User: The target is a DUF411 domain-containing protein: MKRMTQALAITLALLPAAQVLAEATAIEVRKTNGCGCCLSWMNHLEENGFAPTGENMFGGSLVRFKLDNGVPQRMVSCHTALIDGYVIEGHVAAADIRRLLEERPDAVGLAVPGMPYGSPGMGPEDDREAYDVFLIRKDGSTEVFSSYAEG

The starting design is a 91-residue minibinder: MRRIKMVEGAEEILEMLEEIEEAAENGEIIILELDGEEVEVDALAFIERYAELKENGDPDDYGYNLYDDEELRRKGFALDMAAVEFLEENR

In silico complex, binder last:
Amino acid sequence: MKRMTQALAITLALLPAAQVLAEATAIEVRKTNGCGCCLSWMNHLEENGFAPTGENMFGGSLVRFKLDNGVPQRMVSCHTALIDGYVIEGHVAAADIRRLLEERPDAVGLAVPGMPYGSPGMGPEDDREAYDVFLIRKDGSTEVFSSYAEG
Amino acid sequence: MRRIKMVEGAEEILEMLEEIEEAAENGEIIILELDGEEVEVDALAFIERYAELKENGDPDDYGYNLYDDEELRRKGFALDMAAVEFLEENR
Repeated sequence: MKRMTQALAITLALLPAAQVLAEATAIEVRKTNGCGCCLSWMNHLEENGFAPTGENMFGGSLVRFKLDNGVPQRMVSCHTALIDGYVIEGHVAAADIRRLLEERPDAVGLAVPGMPYGSPGMGPEDDREAYDVFLIRKDGSTEVFSSYAEG
Repeated sequence: MRRIKMVEGAEEILEMLEEIEEAAENGEIIILELDGEEVEVDALAFIERYAELKENGDPDDYGYNLYDDEELRRKGFALDMAAVEFLEENR
């Protein structure tokens, strides 16, 4: 009984500490002032265990930032985020970001080009248009990372 | 010399363009200011670059989406990119 009581106390102490130590993952978001869909995307990230912070940029500077960070022109969206050395361009779902961080491919990051309706932060998911999430390779080529069917 | 602080907003970009165009008509050098950096620019050279960017650039191809109105978006894009280019060239 004393051994089981000590093991139970250790388990209880670890469970609360593990929940407290599971800090939200930081992600830096670069956007323009007044970007409503950017803020909606950041809310989606918060709901899914990330800690986004936004920095407003002059519009021309954000364009340069995307290209300088290896986002191909055909992959551009309204905002660009940085996490753990990866670039996240546009309305990428938190689940795909998490998969990226688990797999850690040798890549630039992920992109959802444009603003597909029903992607995270772009209106109701049950009305979404079909779209892909792309992996951006170091040479600027892309491949499908995830696909979302029409809602 | 006129000091043009680069800011974003529908009325602000139209006011900046009018002022830079007037400076260009008068052959002036202007001071462009963005985020605490500044550069002296020939106003005519600025307007010529702005016009080229407006004619040849599509803001959507660069993920530039500040303004809902398409003509305002094209003006804002060309203004923003010209300002950034002149500042970068003089660093």

Where do they meet?

Reply: All structures and binding effects here are inferred by computation, not observed. The site centres on the target's loop residue Phe58 and the helix after it, including Gly59, Gly60, Val63 and Arg64. Target Thr32 and Gln73 also take part.

User: True or false: L34I would cost the binder some of its binding.

Reply: True, a large loss is predicted. Both side chains, on the binder's second strand, rest against target Phe58. Binder Asp35 gains contacts with target Phe58 and Ser61, but binder Asp61 loses its backbone hydrogen bond to target Gln73, and binder Met81 leaves target Gly60. Isoleucine branches closer to the backbone, which may shift the fit.

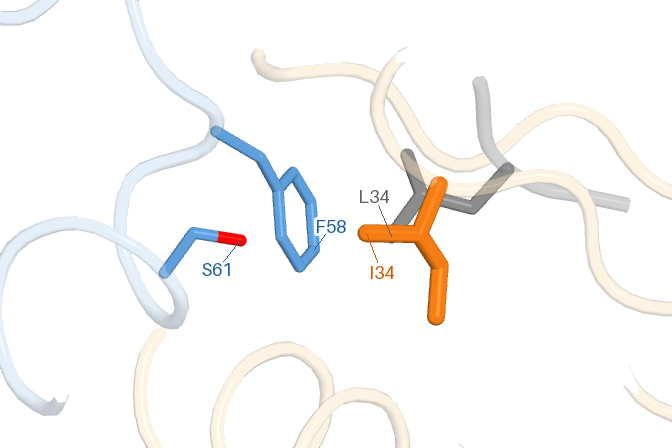
L34I beside target Phe58 and Ser61, with the old side chain gray, the new one orange and target residues blue. Here and below, any dashes link polar atoms that lie close in one sampled model; the discussion ignores those that don't recur across predictions.

User: Could D61E/Y62E weaken the interaction?

Reply: Yes, it likely weakens it greatly. In the original binder loop, Asp61's backbone bonds to target Gln73, and Tyr62 lies against target Val63 and Gln73. The variant cannot be placed reliably. Losing the aromatic ring may matter, but neither substitution is tested alone.

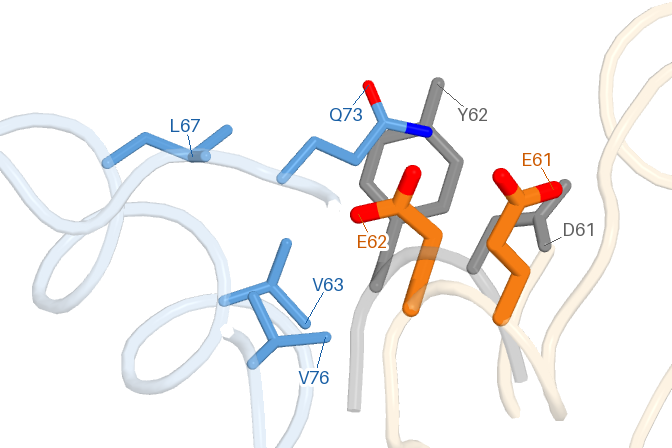
D61E/Y62E laid onto the earlier design's pose, with target Val63, Leu67, Gln73 and Val76.

User: In your opinion, does G63N push affinity up or down?

Reply: Sharply down, by prediction. Binder Gly63 only grazes target Lys66, Val76, Ser77 and Cys78, and with asparagine no dependable binding arrangement emerges. This loop may need glycine's small size or backbone freedom.

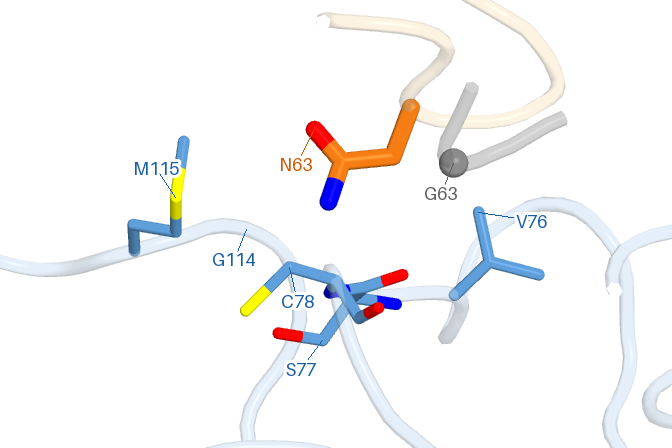
G63N near target Val76, Ser77, Cys78 and Met115.

User: Does M6R make the association less stable?

Reply: Yes, the modelled association is far less stable. Met6, in a binder loop, lies against target Phe58, while the arginine variant's placement is uncertain. A flexible, nonpolar side chain probably suits that ring better than a charged one.

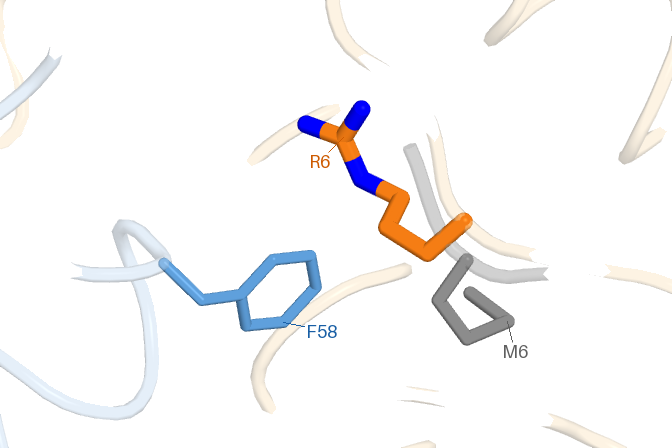
M6R laid onto the earlier design's pose, beside target Phe58.

User: Does E8I undermine what the working design already does well?

Reply: Yes, predicted binding suffers badly. The binder's loop residue Glu8 touches target Phe58 and hydrogen-bonds to the backbone of Gly59. Isoleucine's side chain cannot form that bond, which may be why no convincing complex appears.

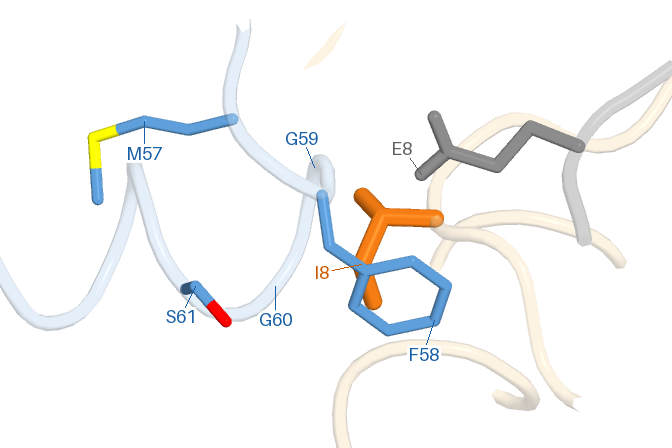
E8I laid onto the earlier design's pose, with target Met57 through Ser61.

User: Is the interaction likely to be reinforced by E8D?

Reply: Yes, likely reinforced. Binder Asp8 keeps both the contact with target Phe58 and the bond to Gly59, so the contacts alone do not explain the gain. A shorter side chain may hold the same carboxylate in place with less freedom to lose. E8D joins the working design.

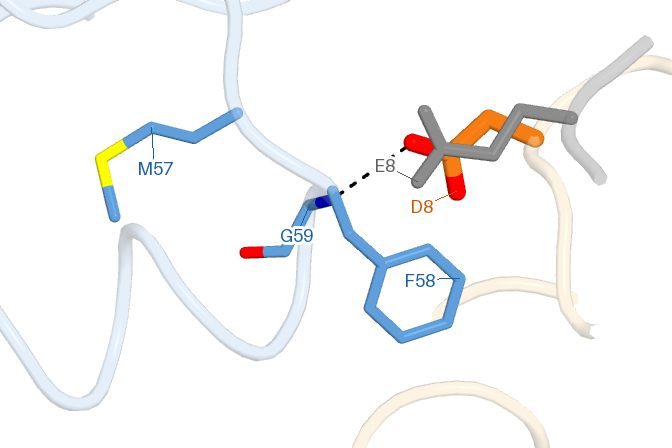
E8D beside target Met57, Phe58 and Gly59.

User: True or false: with Asp8 in place, L34I would cost some binding.

Reply: True, computed binding falls. Binder residue 34 still meets target Phe58, and binder Asp35 again gains packing and a hydrogen bond there, but binder Tyr64 loses target Val63. In both backgrounds, nearby gains come with losses farther away, suggesting that leucine's shape seats the whole binder better.

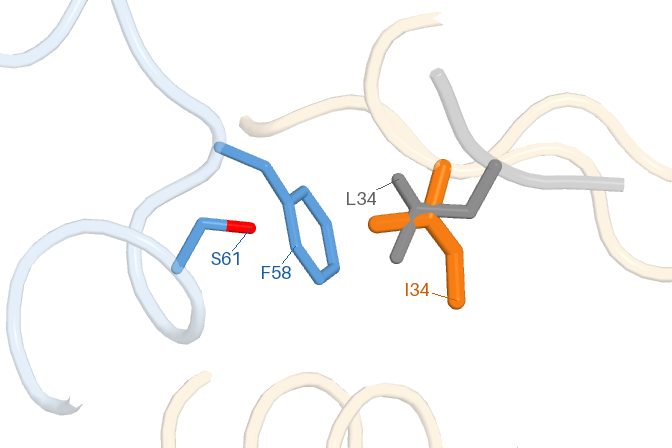
L34I with target Phe58 and Ser61.

User: Could Y64S/V84I weaken the interaction?

Reply: Yes, it is expected to be much weaker. Binder Tyr64 reaches from a loop to target Gly59 and Val63, while Val84, on the binder's third helix, meets target Phe58, Gly60 and Arg64. The variant has no trustworthy placement. Serine may leave a gap, or isoleucine may crowd the surface; their effects cannot be separated.

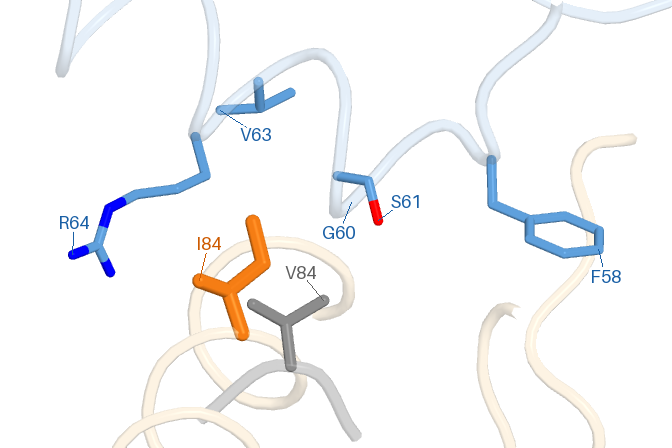
V84I among target Phe58, Gly60, Val63 and Arg64.

User: Which way would you expect L66R to move affinity?

Reply: Far down, according to the prediction. Binder Leu66 makes a loop-to-loop contact with target Thr32, and with arginine the docking becomes uncertain. Leucine plausibly suits threonine's methyl group better than a long, charged side chain does.

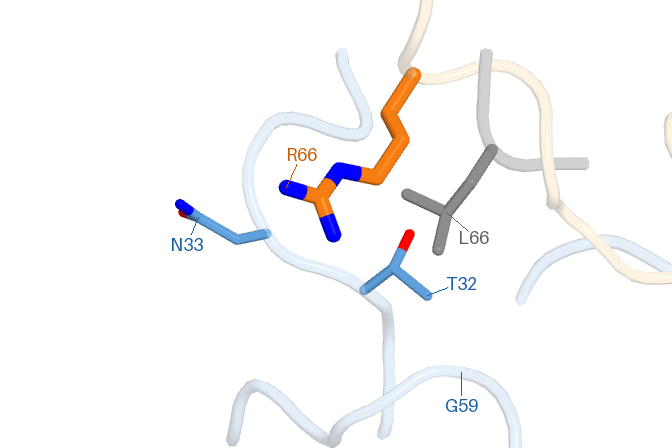
L66R near target Thr32, Asn33 and Gly59.

User: Does D35E/D60S make the association less stable?

Reply: No, it is predicted to become more stable. Binder Asp35 hardly reaches target Ser61, whereas the longer Glu35 hydrogen-bonds to it. In another binder loop, residue 60 only skims target Val76 before and after, and Asn65 loses contact with target Cys78. The new bond is a plausible cause, though neither substitution is isolated. Both join E8D in the working design.

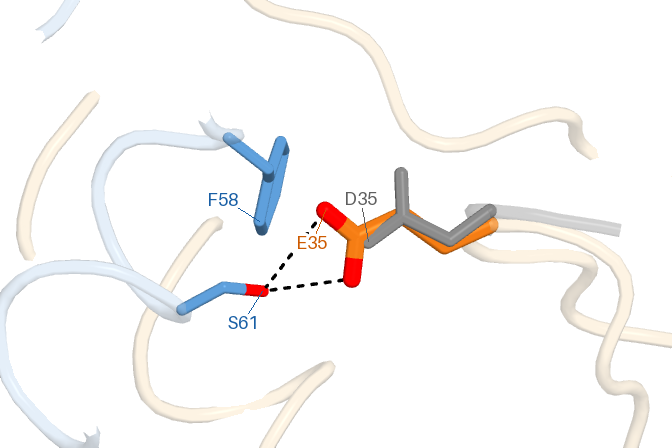
D35E beside target Phe58 and Ser61.

User: Does V7S/L34P undermine the working design?

Reply: Yes, modelled binding drops steeply. The binder's loop residue Val7 only brushes target Phe58, while Leu34 sits against it; the variant's contacts cannot be assigned reliably. Proline lacks a backbone amide hydrogen and could distort the strand, although serine may contribute too.

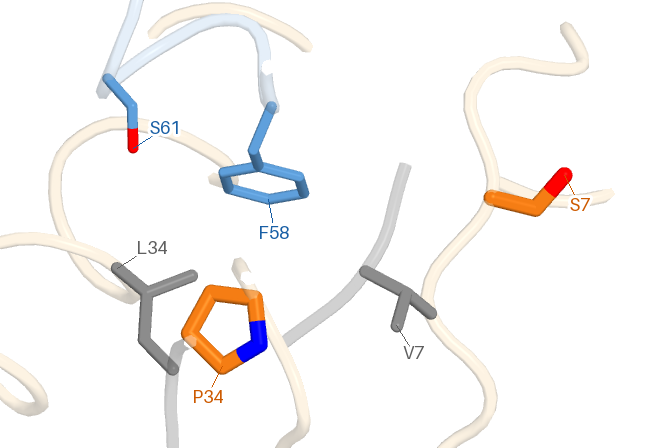
V7S/L34P with target Phe58 and Ser61.

User: Is D61T/D80V likely to reinforce the interaction?

Reply: No, it likely undermines it severely. In the working design, Asp80 on the third helix touches target Phe58 and Gly60 and hydrogen-bonds to the backbones of Gly59 and Gly60. Binder Asp61 bonds to target Gln73 through its own backbone. No clear bound position emerges for the variant. Threonine could in principle keep a backbone bond, whereas valine cannot replace a carboxylate, so D80V is the likelier, though unproven, cause.

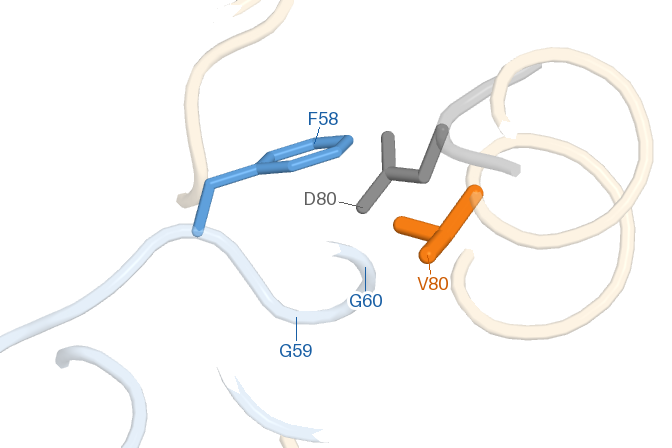
D80V beside target Phe58, Gly59 and Gly60.

User: True or false: D8S would cost the binder some binding.

Reply: True, and the predicted loss is large. Binder Ser8 retains the hydrogen bond to target Gly59 but gives up aspartate's contact with Phe58. That bond alone seems insufficient. Negative charge may also matter, since Gly59 begins a helix, where exposed backbone amides favor carboxylates.

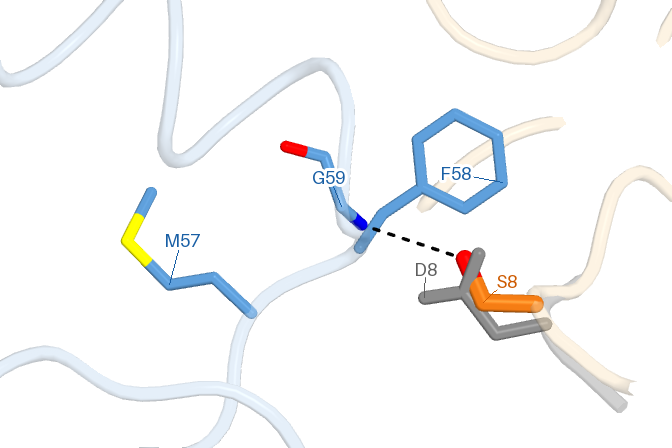
D8S near target Met57, Phe58 and Gly59.

User: Could L66F/V84M weaken the interaction?

Reply: Yes, it likely weakens it a great deal. Binder Phe66 keeps target Thr32 and adds Gly59 and Leu62. Binder Met84 retains target Gly60 and Arg64 but loses Phe58, and binder Asp80 loses its bond to target Gly59. Extra bulk at either position may disturb the central fit.

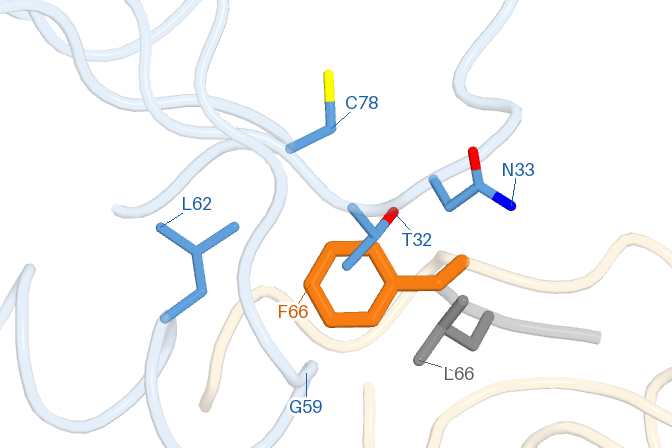
L66F among target Thr32, Asn33, Gly59 and Leu62.

User: What is your view on D8K: affinity up or down?

Reply: Down, by a wide computed margin. Binder Asp8 engages target Phe58 and Gly59, whereas the lysine variant finds no well-defined placement. A positive charge should be a poor match for the start of the target helix, consistent with only the acidic residues faring well here.

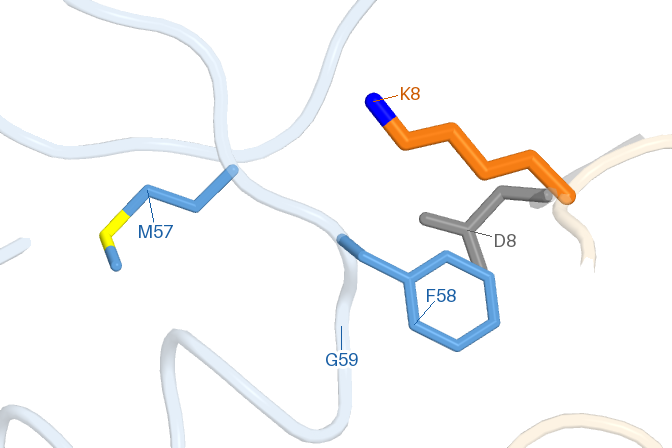
D8K beside target Met57, Phe58 and Gly59.

User: Does D80Q destabilize the association?

Reply: Yes, it is predicted to be much less stable. Binder Gln80 keeps the contact with target Phe58 and the bonds to the Gly59 and Gly60 backbones, but no longer nestles against Gly60. That modest change hardly explains the size of the drop; aspartate's charge and shorter reach may both matter.

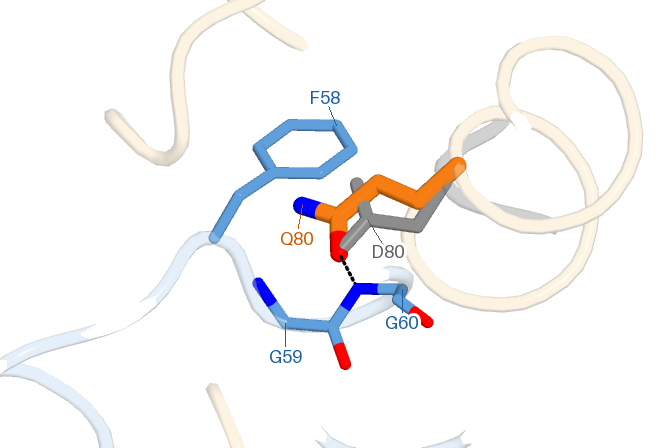
D80Q with target Phe58, Gly59 and Gly60.

User: Which design comes out best, and what does this target want from a binder?

Reply: The best carries E8D/D35E/D60S, with a confidently modelled interface and far better predicted binding than the start: MRRIKMVDGAEEILEMLEEIEEAAENGEIIILELEGEEVEVDALAFIERYAELKENGDPSDYGYNLYDDEELRRKGFALDMAAVEFLEENR

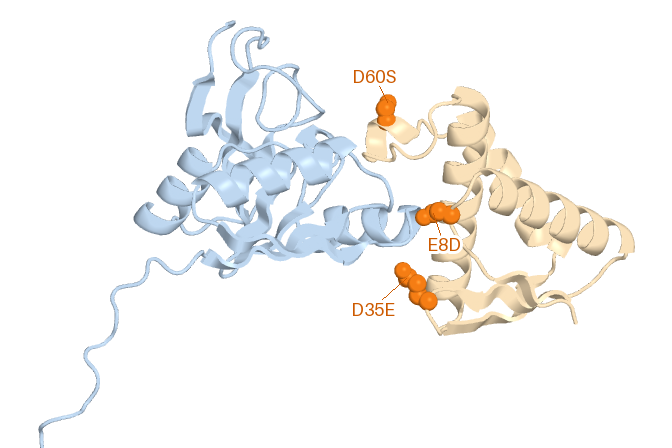
The final complex, with the target pale blue, the binder pale orange and the E8D/D35E/D60S side chains as orange spheres.

The predictions favor surrounding target Phe58 with the binder's nonpolar Met6, Leu34 and Val84, and meeting the backbone at the start of the target helix with short acidic side chains, Asp8 and Asp80. Binder Glu35, favored together with Ser60, is long enough to bond to target Ser61.

Around that centre, the binder's aromatic Tyr62 and Tyr64 and nonpolar Met81 cover target Val63. Binder Leu66 meets target Thr32, the backbone of binder Asp61 bonds to target Gln73, and binder Glu88 forms a salt bridge with target Arg64, though alternatives to Met81 and Glu88 are untested.

The predictions also favor keeping binder Gly63, and disfavor positive charge at binder positions 6, 8 and 66, isoleucine at 34, loss of the acid at 8 or 80, and enlarging 66 and 84 together. Keeping a hydrogen bond or adding contacts appears insufficient when charge or shape no longer suits the site.